The starting design was a 123-residue nanobody, modelled against a largely helical face of a bacterial polymerase nucleotidyl transferase domain-containing protein.

Target: MNQSVAAKKELSSLTSSEREAVQEFARVLRERFGRMVREIILFGSRARGQGDRESDIDILIVMTNLSWEIKRTISELAAVENMKHGVLISTVRYNSATWENPVIKASPFGTAVREQGIWL

Starting nanobody: EVQLLESGGGEVQPGGSLRLSCAASGFTVSSSLMSWYRQAPGKQREWVSVITAGGTTYYAESVKGRFTISRDNAKNTLYLQMSSLRAEDTAVYYCAKIEFRRLGGFFPPIDYWGQGTLVTVKP

Structure prediction before any mutation:
């Protein structure tokens, strides 16, 4: 809803190929996993409007369930986008219980992502 | 040990067809991320197609609708069916097994490659 509009507006630090790859990746994750996907968040230098084309595009994926098979599938889907678009998507994955844990929320990583991330 | 052996290349007229094969040993094709790449003379290697462990296929825009990636699990072999060939498809074609090294992602992947098979489409 409003996250989709905000993500488009805030993705100006990405090339058009990078925007296509990131938007397609988010769509494919939701198609494959449905409501198991809680959040997909661009973070790191690209979310801050920085970095160059050699910097990774860092994406956090928060899932209700995070088995080995799900982790592998997410990695394969990111690899396909990288091959198709010539980009450098890198993923971090948390289950929702871990992401909402108060210690993680207060951590430098948890704070930075929530303050600077772009929801996809 | 991982080994990939491409075959099936040759000369063909424009509009013709070829099927490339990649015989694999040391791993199971059906449980791997398998890809075809090509390299035309004087150009960088470019991605052509990929098949995931789950069997989903993807293609570069330049070959979509003309090329089909597939596999035969009993033979542990990857295929590329090429049709409606054009002069710009002339290249050495490589089979690749894509491996992940990073926890939770890939980057950069460790690829195993074959020696390649030459496809020449006459002008």
């Amino acid at each position: 809803m409003n996250q989709s509009v905000a993500a488009k507006k805030e993705l100006s630090s990405l090339t058009s190929s990078e925007r296509e790859a990131v938007q397609e990746f988010a769509r494919v994750l939701r198609e494959r996993f449905g409501r198991m996907v809680r959040e997909i968040i661009l973070f790191g230098s690209r979310a801050r409007g920085q970095g160059d084309r050699e910097s990774d595009i860092d994406i956090l994926i928060v899932m209700t369930n995070l088995s080995w098979e799900i982790k592998r599938t997410i990695s394969e889907l990111a690899a396909v986008e990288n091959m198709k678009h010539g980009v450098l998507i890198s993923t971090v994955r948390y289950n929702s219980a871990t992401w909402e844990n108060p210690v993680i929320k207060a951590s430098p990583f948890g704070t930075a992502v929530r303050e600077q991330g772009i929801w996809l | 040990e991982v080994q990939l052996l491409e075959s099936g290349g040759g000369e063909v007229q424009p509009g013709g067809s070829l099927r490339l094969s990649c015989a694999a040993s040391g791993f199971t094709v059906s449980s791997s991320l398998m890809s075809w790449y090509r390299q035309a003379p004087g150009k960088q290697r470019e991605w052509v197609s990929v098949i995931t462990a789950g069997g989903t296929t993807y293609y570069a825009e330049s070959v979509k609708g003309r090329f089909t990636i597939s596999r035969d699990n009993a033979k542990n072999t990857l295929y590329l069916q090429m049709s409606s060939l054009r002069a710009e498809d002339t290249a050495v074609y490589y089979c690749a097994k894509i491996e992940f090294r990073r926890l939770g992602g890939f980057f950069p992947p460790i690829d195993y490659w074959g020696q390649g098979t030459l496809v020449t489409v006459k002008p």

Numbering is sequential along each chain, without an antibody scheme. The binder's framework Trp47 lay against target Met83 and Lys84, with Val50 (CDR2) and Ile98 (CDR3) also meeting that methionine. Binder Tyr58 (CDR2) covered target Val80. From CDR3, Phe100 rested on target Ser75, Glu76 and Ala79, and Arg102 formed a salt bridge with target Asp56.

All structures and binding effects were computed, and none was measured. Each mutant was made from the best binder at that point, called the parent.

Scored the L33M/G105N mutant; the predicted verdict was beneficial. In CDR1, Leu33 had only grazed target Ala79 and Met83, whereas the longer, flexible methionine settled against Glu76 and Ala79. Asn105 in CDR3 made only marginal contact with target Thr91 and Arg93. Closer packing may have helped, but the substitutions were not separated. Both were carried forward.

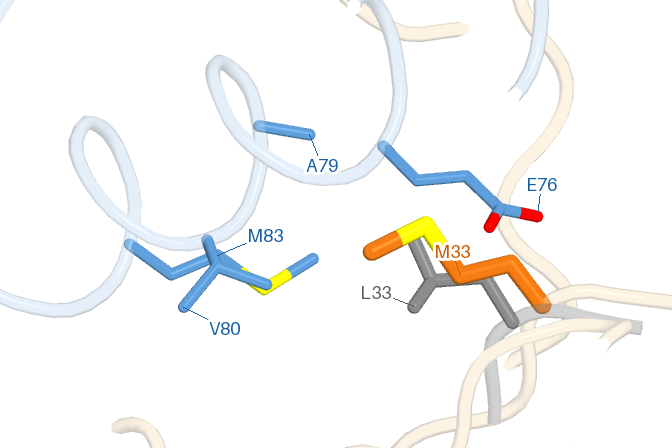
L33M with target Glu76, Ala79, Val80 and Met83, showing the old side chain in gray, the new in orange and the target's residues in blue. Dashes in these pictures mark polar contacts in a single prediction; the description keeps to bonds found in a majority of the models.

The Y58F/F100L/P108L mutant was predicted to bind less strongly and was dropped. Binder Phe58 kept target Val80 and added Leu77, Leu100 kept target Ser75 and Glu76, and CDR3 position 108 had no stable contact before or after. These contacts did not explain the loss.

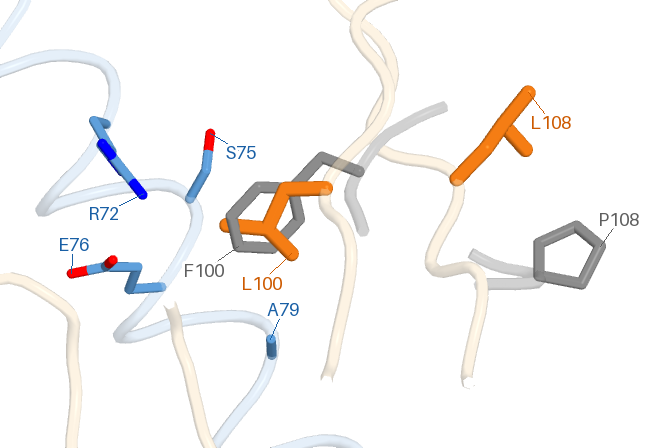
F100L and P108L, with target Arg72, Ser75, Glu76 and Ala79.

The computed outcome for P108I, relative to the parent, was a large loss. Neither side chain held steady contact with the target, yet the binder shifted and its Phe106 met target Phe43. Proline restricts the backbone, so it may have been holding CDR3 in a useful shape.

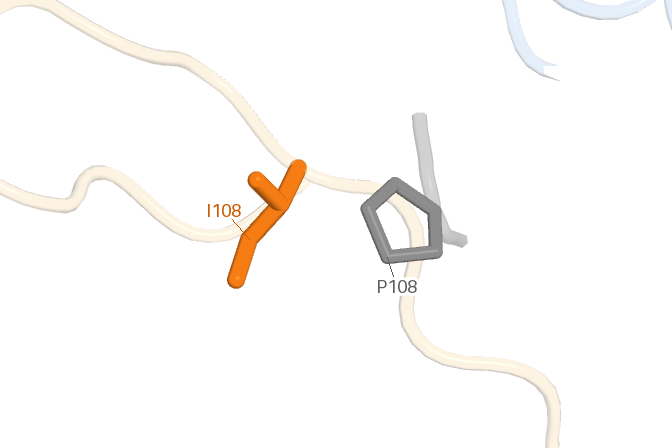
P108I, with the old binder laid onto the new pose.

Note re M33F/T52V/T56A: sharply weakened predicted affinity. In the parent, Met33 and CDR2's Thr52 both touched target Glu76, while binder Thr56 had no regular partner. The mutant could not be placed reliably, leaving no new contacts to interpret.

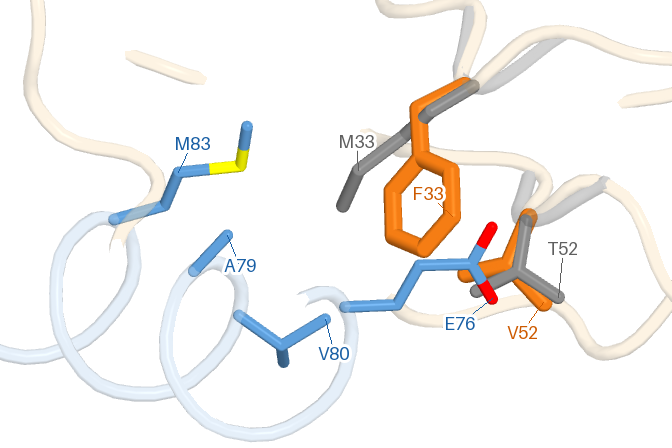
M33F and T52V laid onto the parent's pose, with target Glu76, Ala79, Val80 and Met83.

Scored A53S/G54F/F107A; the prediction was strongly beneficial. In CDR2, Ser53 kept alanine's backbone hydrogen bond to target Glu76 and added one through its hydroxyl. Where Gly54 had made no lasting contact, phenylalanine lay against target Arg32, Thr73, Glu76 and Leu77. F107A in CDR3 gave up only a faint touch on target Leu88. A donor for the carboxylate and a ring to cover the neighbouring surface both plausibly helped, though neither was isolated. This mutant became the parent.

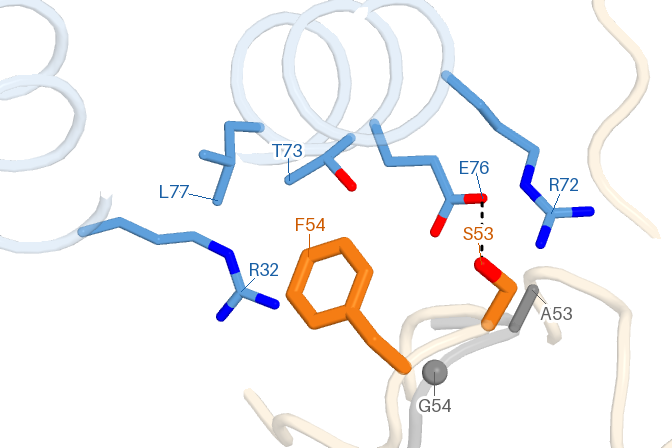
G54F and A53S, with target Arg32, Arg72, Thr73, Glu76 and Leu77.

The M33F/F54D/Y58L mutant was expected to bind far less strongly. Binder Asp54 traded the ring's broad packing for a salt bridge to target Arg32. Binder Phe33 extended to target Val80 and Met83, and Leu58 stayed on Val80. The pose moved, giving CDR3 contacts with target Trp68, Arg72 and Arg93 but taking its Ile98 off Met83. The additions apparently did not compensate.

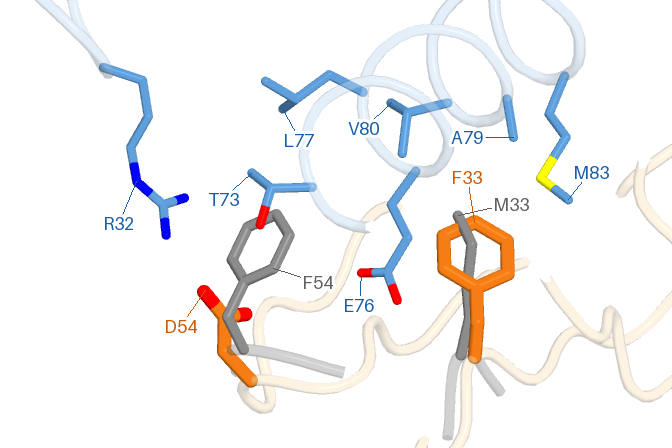
M33F and F54D, with target Arg32, Thr73, Glu76, Leu77, Ala79, Val80 and Met83.

For M33F alone, the modelled outcome against the parent was a large loss. Methionine had rested on target Glu76 and Ala79, but phenylalanine found no stable partner. The binder moved, bringing its Phe106 onto target Ala79, while Ser53 lost its backbone bond to Glu76 and Phe54 left target Arg32 and Thr73. The rigid ring probably could not fit without disturbing the pose.

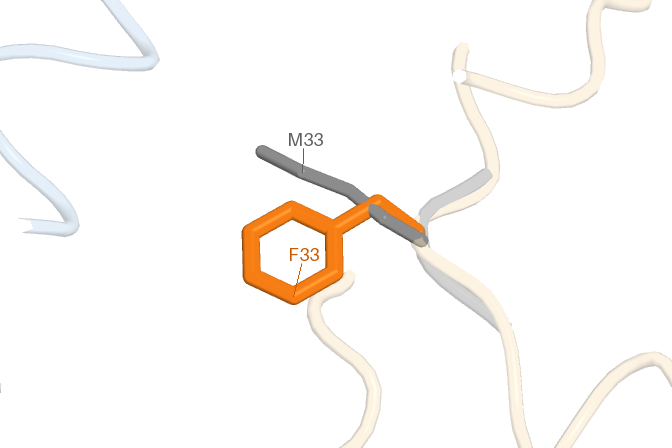
M33F, with the old binder superimposed on the new pose.

Note re V50I/F100Y: greatly reduced computed affinity. Binder Ile50 met target Met83 as valine had. Tyr100, however, lost phenylalanine's seat on target Ser75, Glu76 and Ala79 and merely brushed Trp68. The added hydroxyl may have fitted poorly against the helix, although extra bulk at position 50 could also have mattered.

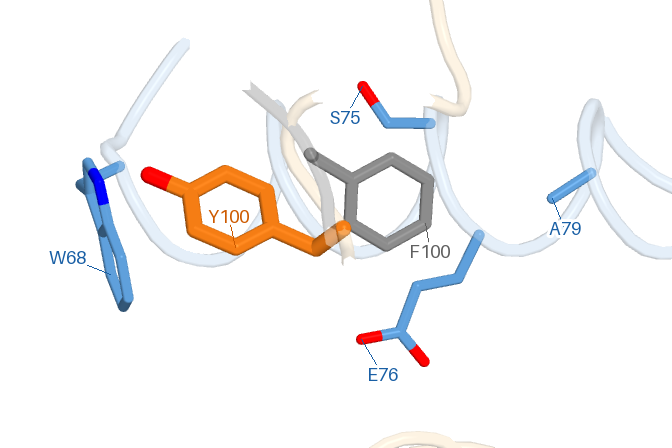
F100Y, with target Trp68, Ser75, Glu76 and Ala79.

Scored D111F; the computed verdict was beneficial, and it became the parent. This CDR3 position had no persistent target contact with either side chain, but binder Arg102 now lay against target Trp68. The benefit seemed indirect, perhaps a loop adjustment that brought the arginine to the indole ring.

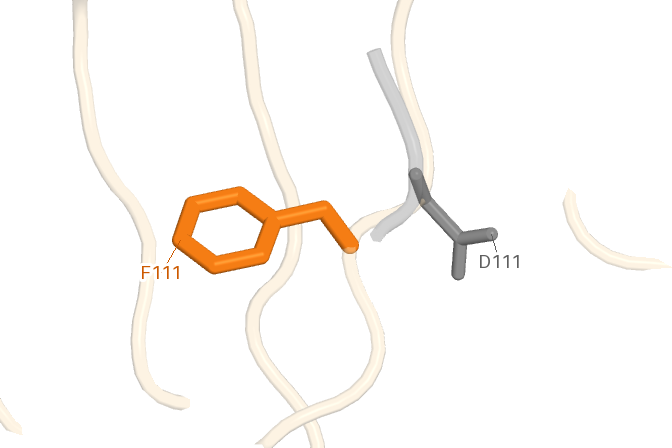
D111F in the binder's CDR3.

The T56I/F100L/P108I mutant was predicted to bind less strongly. Binder Ile56 skimmed target Arg32, Leu100 added target Ala79 to Ser75 and Glu76, and position 108 stayed unengaged. Binder Ser31 gained a backbone hydrogen bond to target Arg72, and Val50 reached target Val80. Binder Arg102 exchanged its packing on Trp68 for a hydrogen bond to Ser75, possibly a poor trade.

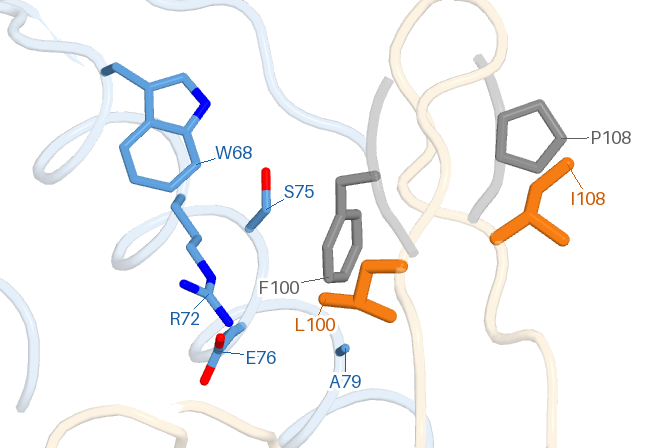
F100L and P108I, with target Trp68, Arg72, Ser75, Glu76 and Ala79.

The predicted outcome for T56I/F100L, compared with the parent, was a loss even with Pro108 intact. Ile56 and Leu100 sat as in the preceding mutant. Binder Ser31 again bonded to target Arg72, and Asn105 gained hydrogen bonds to target Ser90 and Thr91. The Arg102 contact with target Trp68 again disappeared, consistent with its being useful.

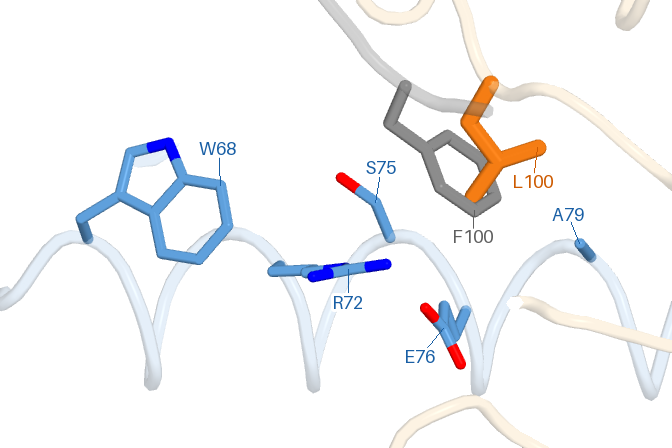
F100L, with target Trp68, Arg72, Ser75, Glu76 and Ala79.

Note re S53F/Y58V/F100Y: severely weakened modelled affinity. No dependable pose emerged. The substitutions removed the hydroxyl bonded to target Glu76 and altered the side chains covering target Val80 and Ser75, so the blame could not be assigned.

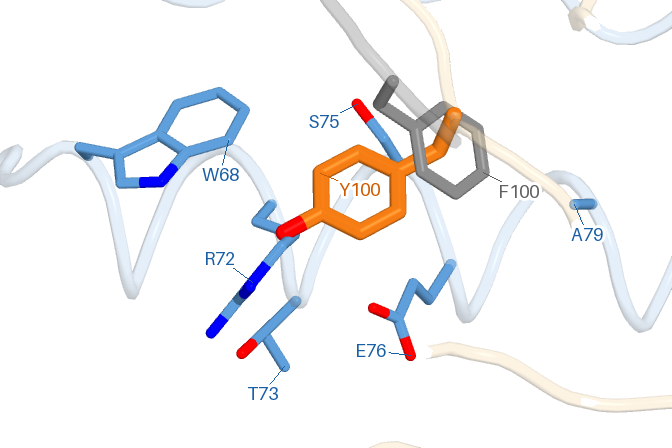
F100Y laid onto the parent's pose, with target Trp68, Arg72, Thr73, Ser75, Glu76 and Ala79.

Scored S31T/T56I; the predicted verdict was inconsequential, and the parent was kept. In CDR1, Thr31 turned serine's light touch on target Arg72 into a backbone hydrogen bond, while position 56 remained without a steady partner. Unless the two effects cancelled, T56I was tolerated, which pointed to F100L as the liability in T56I/F100L.

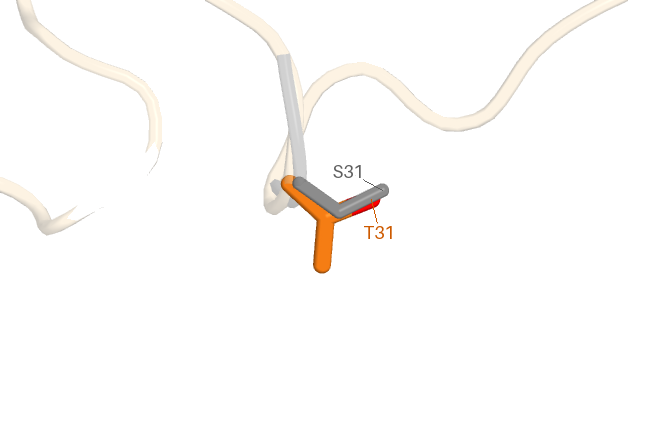
S31T in the binder's CDR1.

The M33Y/V50R/R101W mutant was expected to bind much less strongly and had no trustworthy pose. In the parent, Met33 met target Glu76, Val50 met target Met83, and CDR3's Arg101 grazed target Trp68. Another ring at position 33 and a charge beside the target's methionine were both plausible causes.

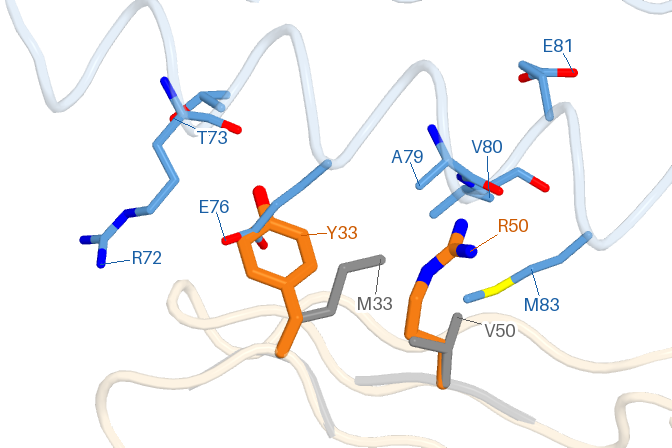
M33Y and V50R laid onto the parent's pose, with target residues including Glu76, Ala79, Val80 and Met83.

Against the parent, the computed outcome for S53R/Y58W was a large loss. Binder Arg53 replaced serine's hydrogen bonds with salt bridges to target Glu69 and Glu76 and a hydrogen bond to Thr73, but pressed against the like-charged Arg72. Binder Phe54 lost target Thr73, Glu76 and Leu77, while Trp58 added target Lys84 to Val80. Repulsion and displacement of the neighbouring ring may have outweighed the new ion pairs.

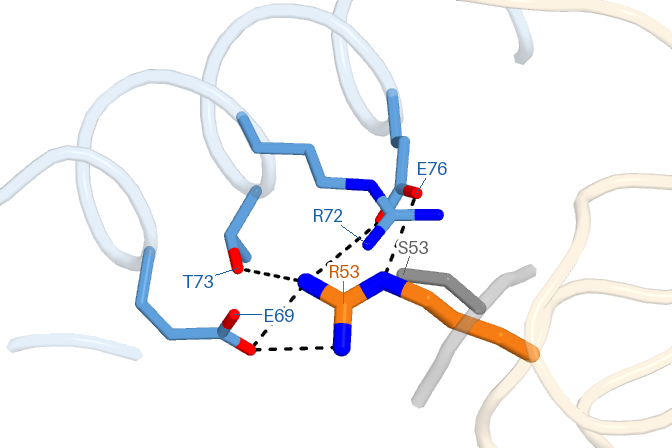
S53R, with target Glu69, Arg72, Thr73 and Glu76.

Note re Y58L/F106L: greatly lowered predicted affinity. Binder Leu58 kept target Val80 and reached Lys84, which binder Trp47 relinquished. In CDR3, Leu106 stayed on target Val92. The leucines may have covered these surfaces less fully than the rings, but the contacts hardly accounted for so large a drop.

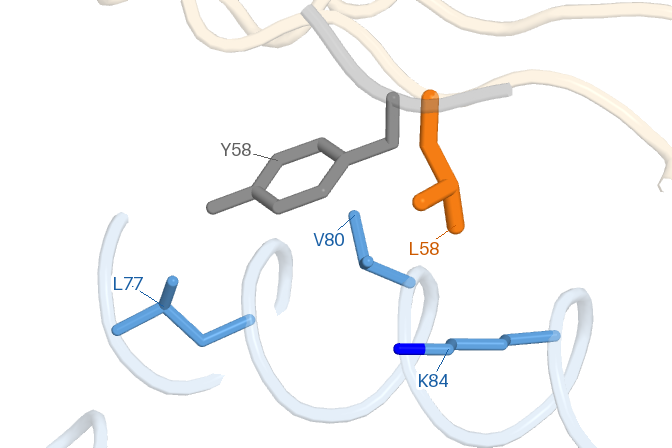
Y58L, with target Leu77, Val80 and Lys84.

Scored T52R/F100V/R101L; the modelled verdict was detrimental. Binder Thr52 had only skimmed target Glu76 and Val80. Arginine lay against both and Leu77 and formed a salt bridge with Glu76, but approached the positive target Arg32. Binder Val100 kept target Ser75 and Glu76, and Leu101 went from arginine's faint contact with target Trp68 to packing on Trp68, Lys71 and Arg72. Meanwhile binder Phe54 lost Arg32, Thr73 and Glu76, again suggesting that a nearby arginine had crowded it out.

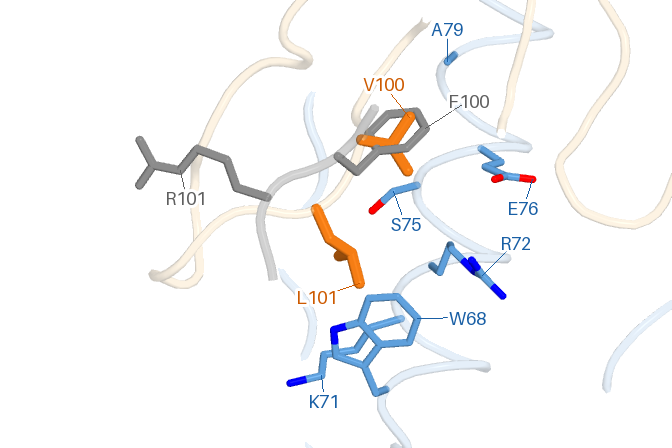
F100V and R101L, with target Trp68, Lys71, Arg72, Ser75, Glu76 and Ala79.

The best design carried L33M/A53S/G54F/G105N/F107A/D111F. It was predicted to bind far better than the start, with a confidently modelled interface.

Final nanobody: EVQLLESGGGEVQPGGSLRLSCAASGFTVSSSMMSWYRQAPGKQREWVSVITSFGTTYYAESVKGRFTISRDNAKNTLYLQMSSLRAEDTAVYYCAKIEFRRLGNFAPPIFYWGQGTLVTVKP

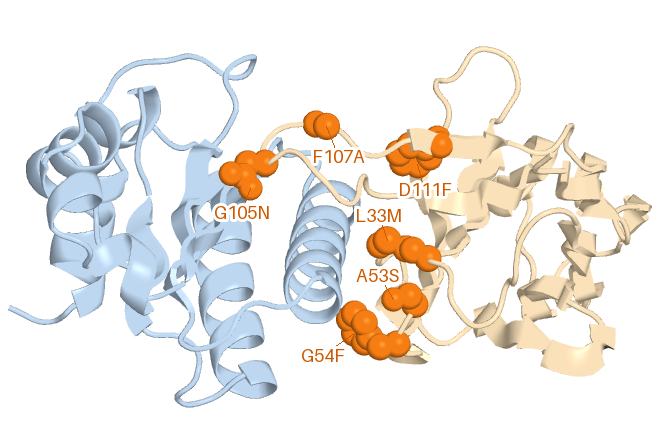
The final complex, with the target in pale blue, the binder in pale orange and side chains that differ from the start as orange spheres.

The predictions favored a binder that covered the target helix from Thr73 to Lys84, with Glu76 as the focus. Around that glutamate, they preferred flexible methionine at binder position 33, a small hydrogen-bond donor at 53, and phenylalanine at 54 and 100. Farther along, binder Trp47, Val50 and Tyr58 gave aromatic and compact hydrophobic cover to target Val80, Met83 and Lys84. CDR3 did best with Arg102 on target Trp68 and Phe106 on target Val92, apparently supported from outside the interface by Pro108 and Phe111. Single substitutions backed the preferences at 33, 108 and 111, and the rest were inferred from combinations and contacts.

The predictions disfavored a ring at binder position 33 and loss of Pro108, along with combinations that put arginine at 50, 52 or 53 or replaced Phe54, Tyr58 or Phe100. New salt bridges did not pay when the packing of Phe54 was lost with them.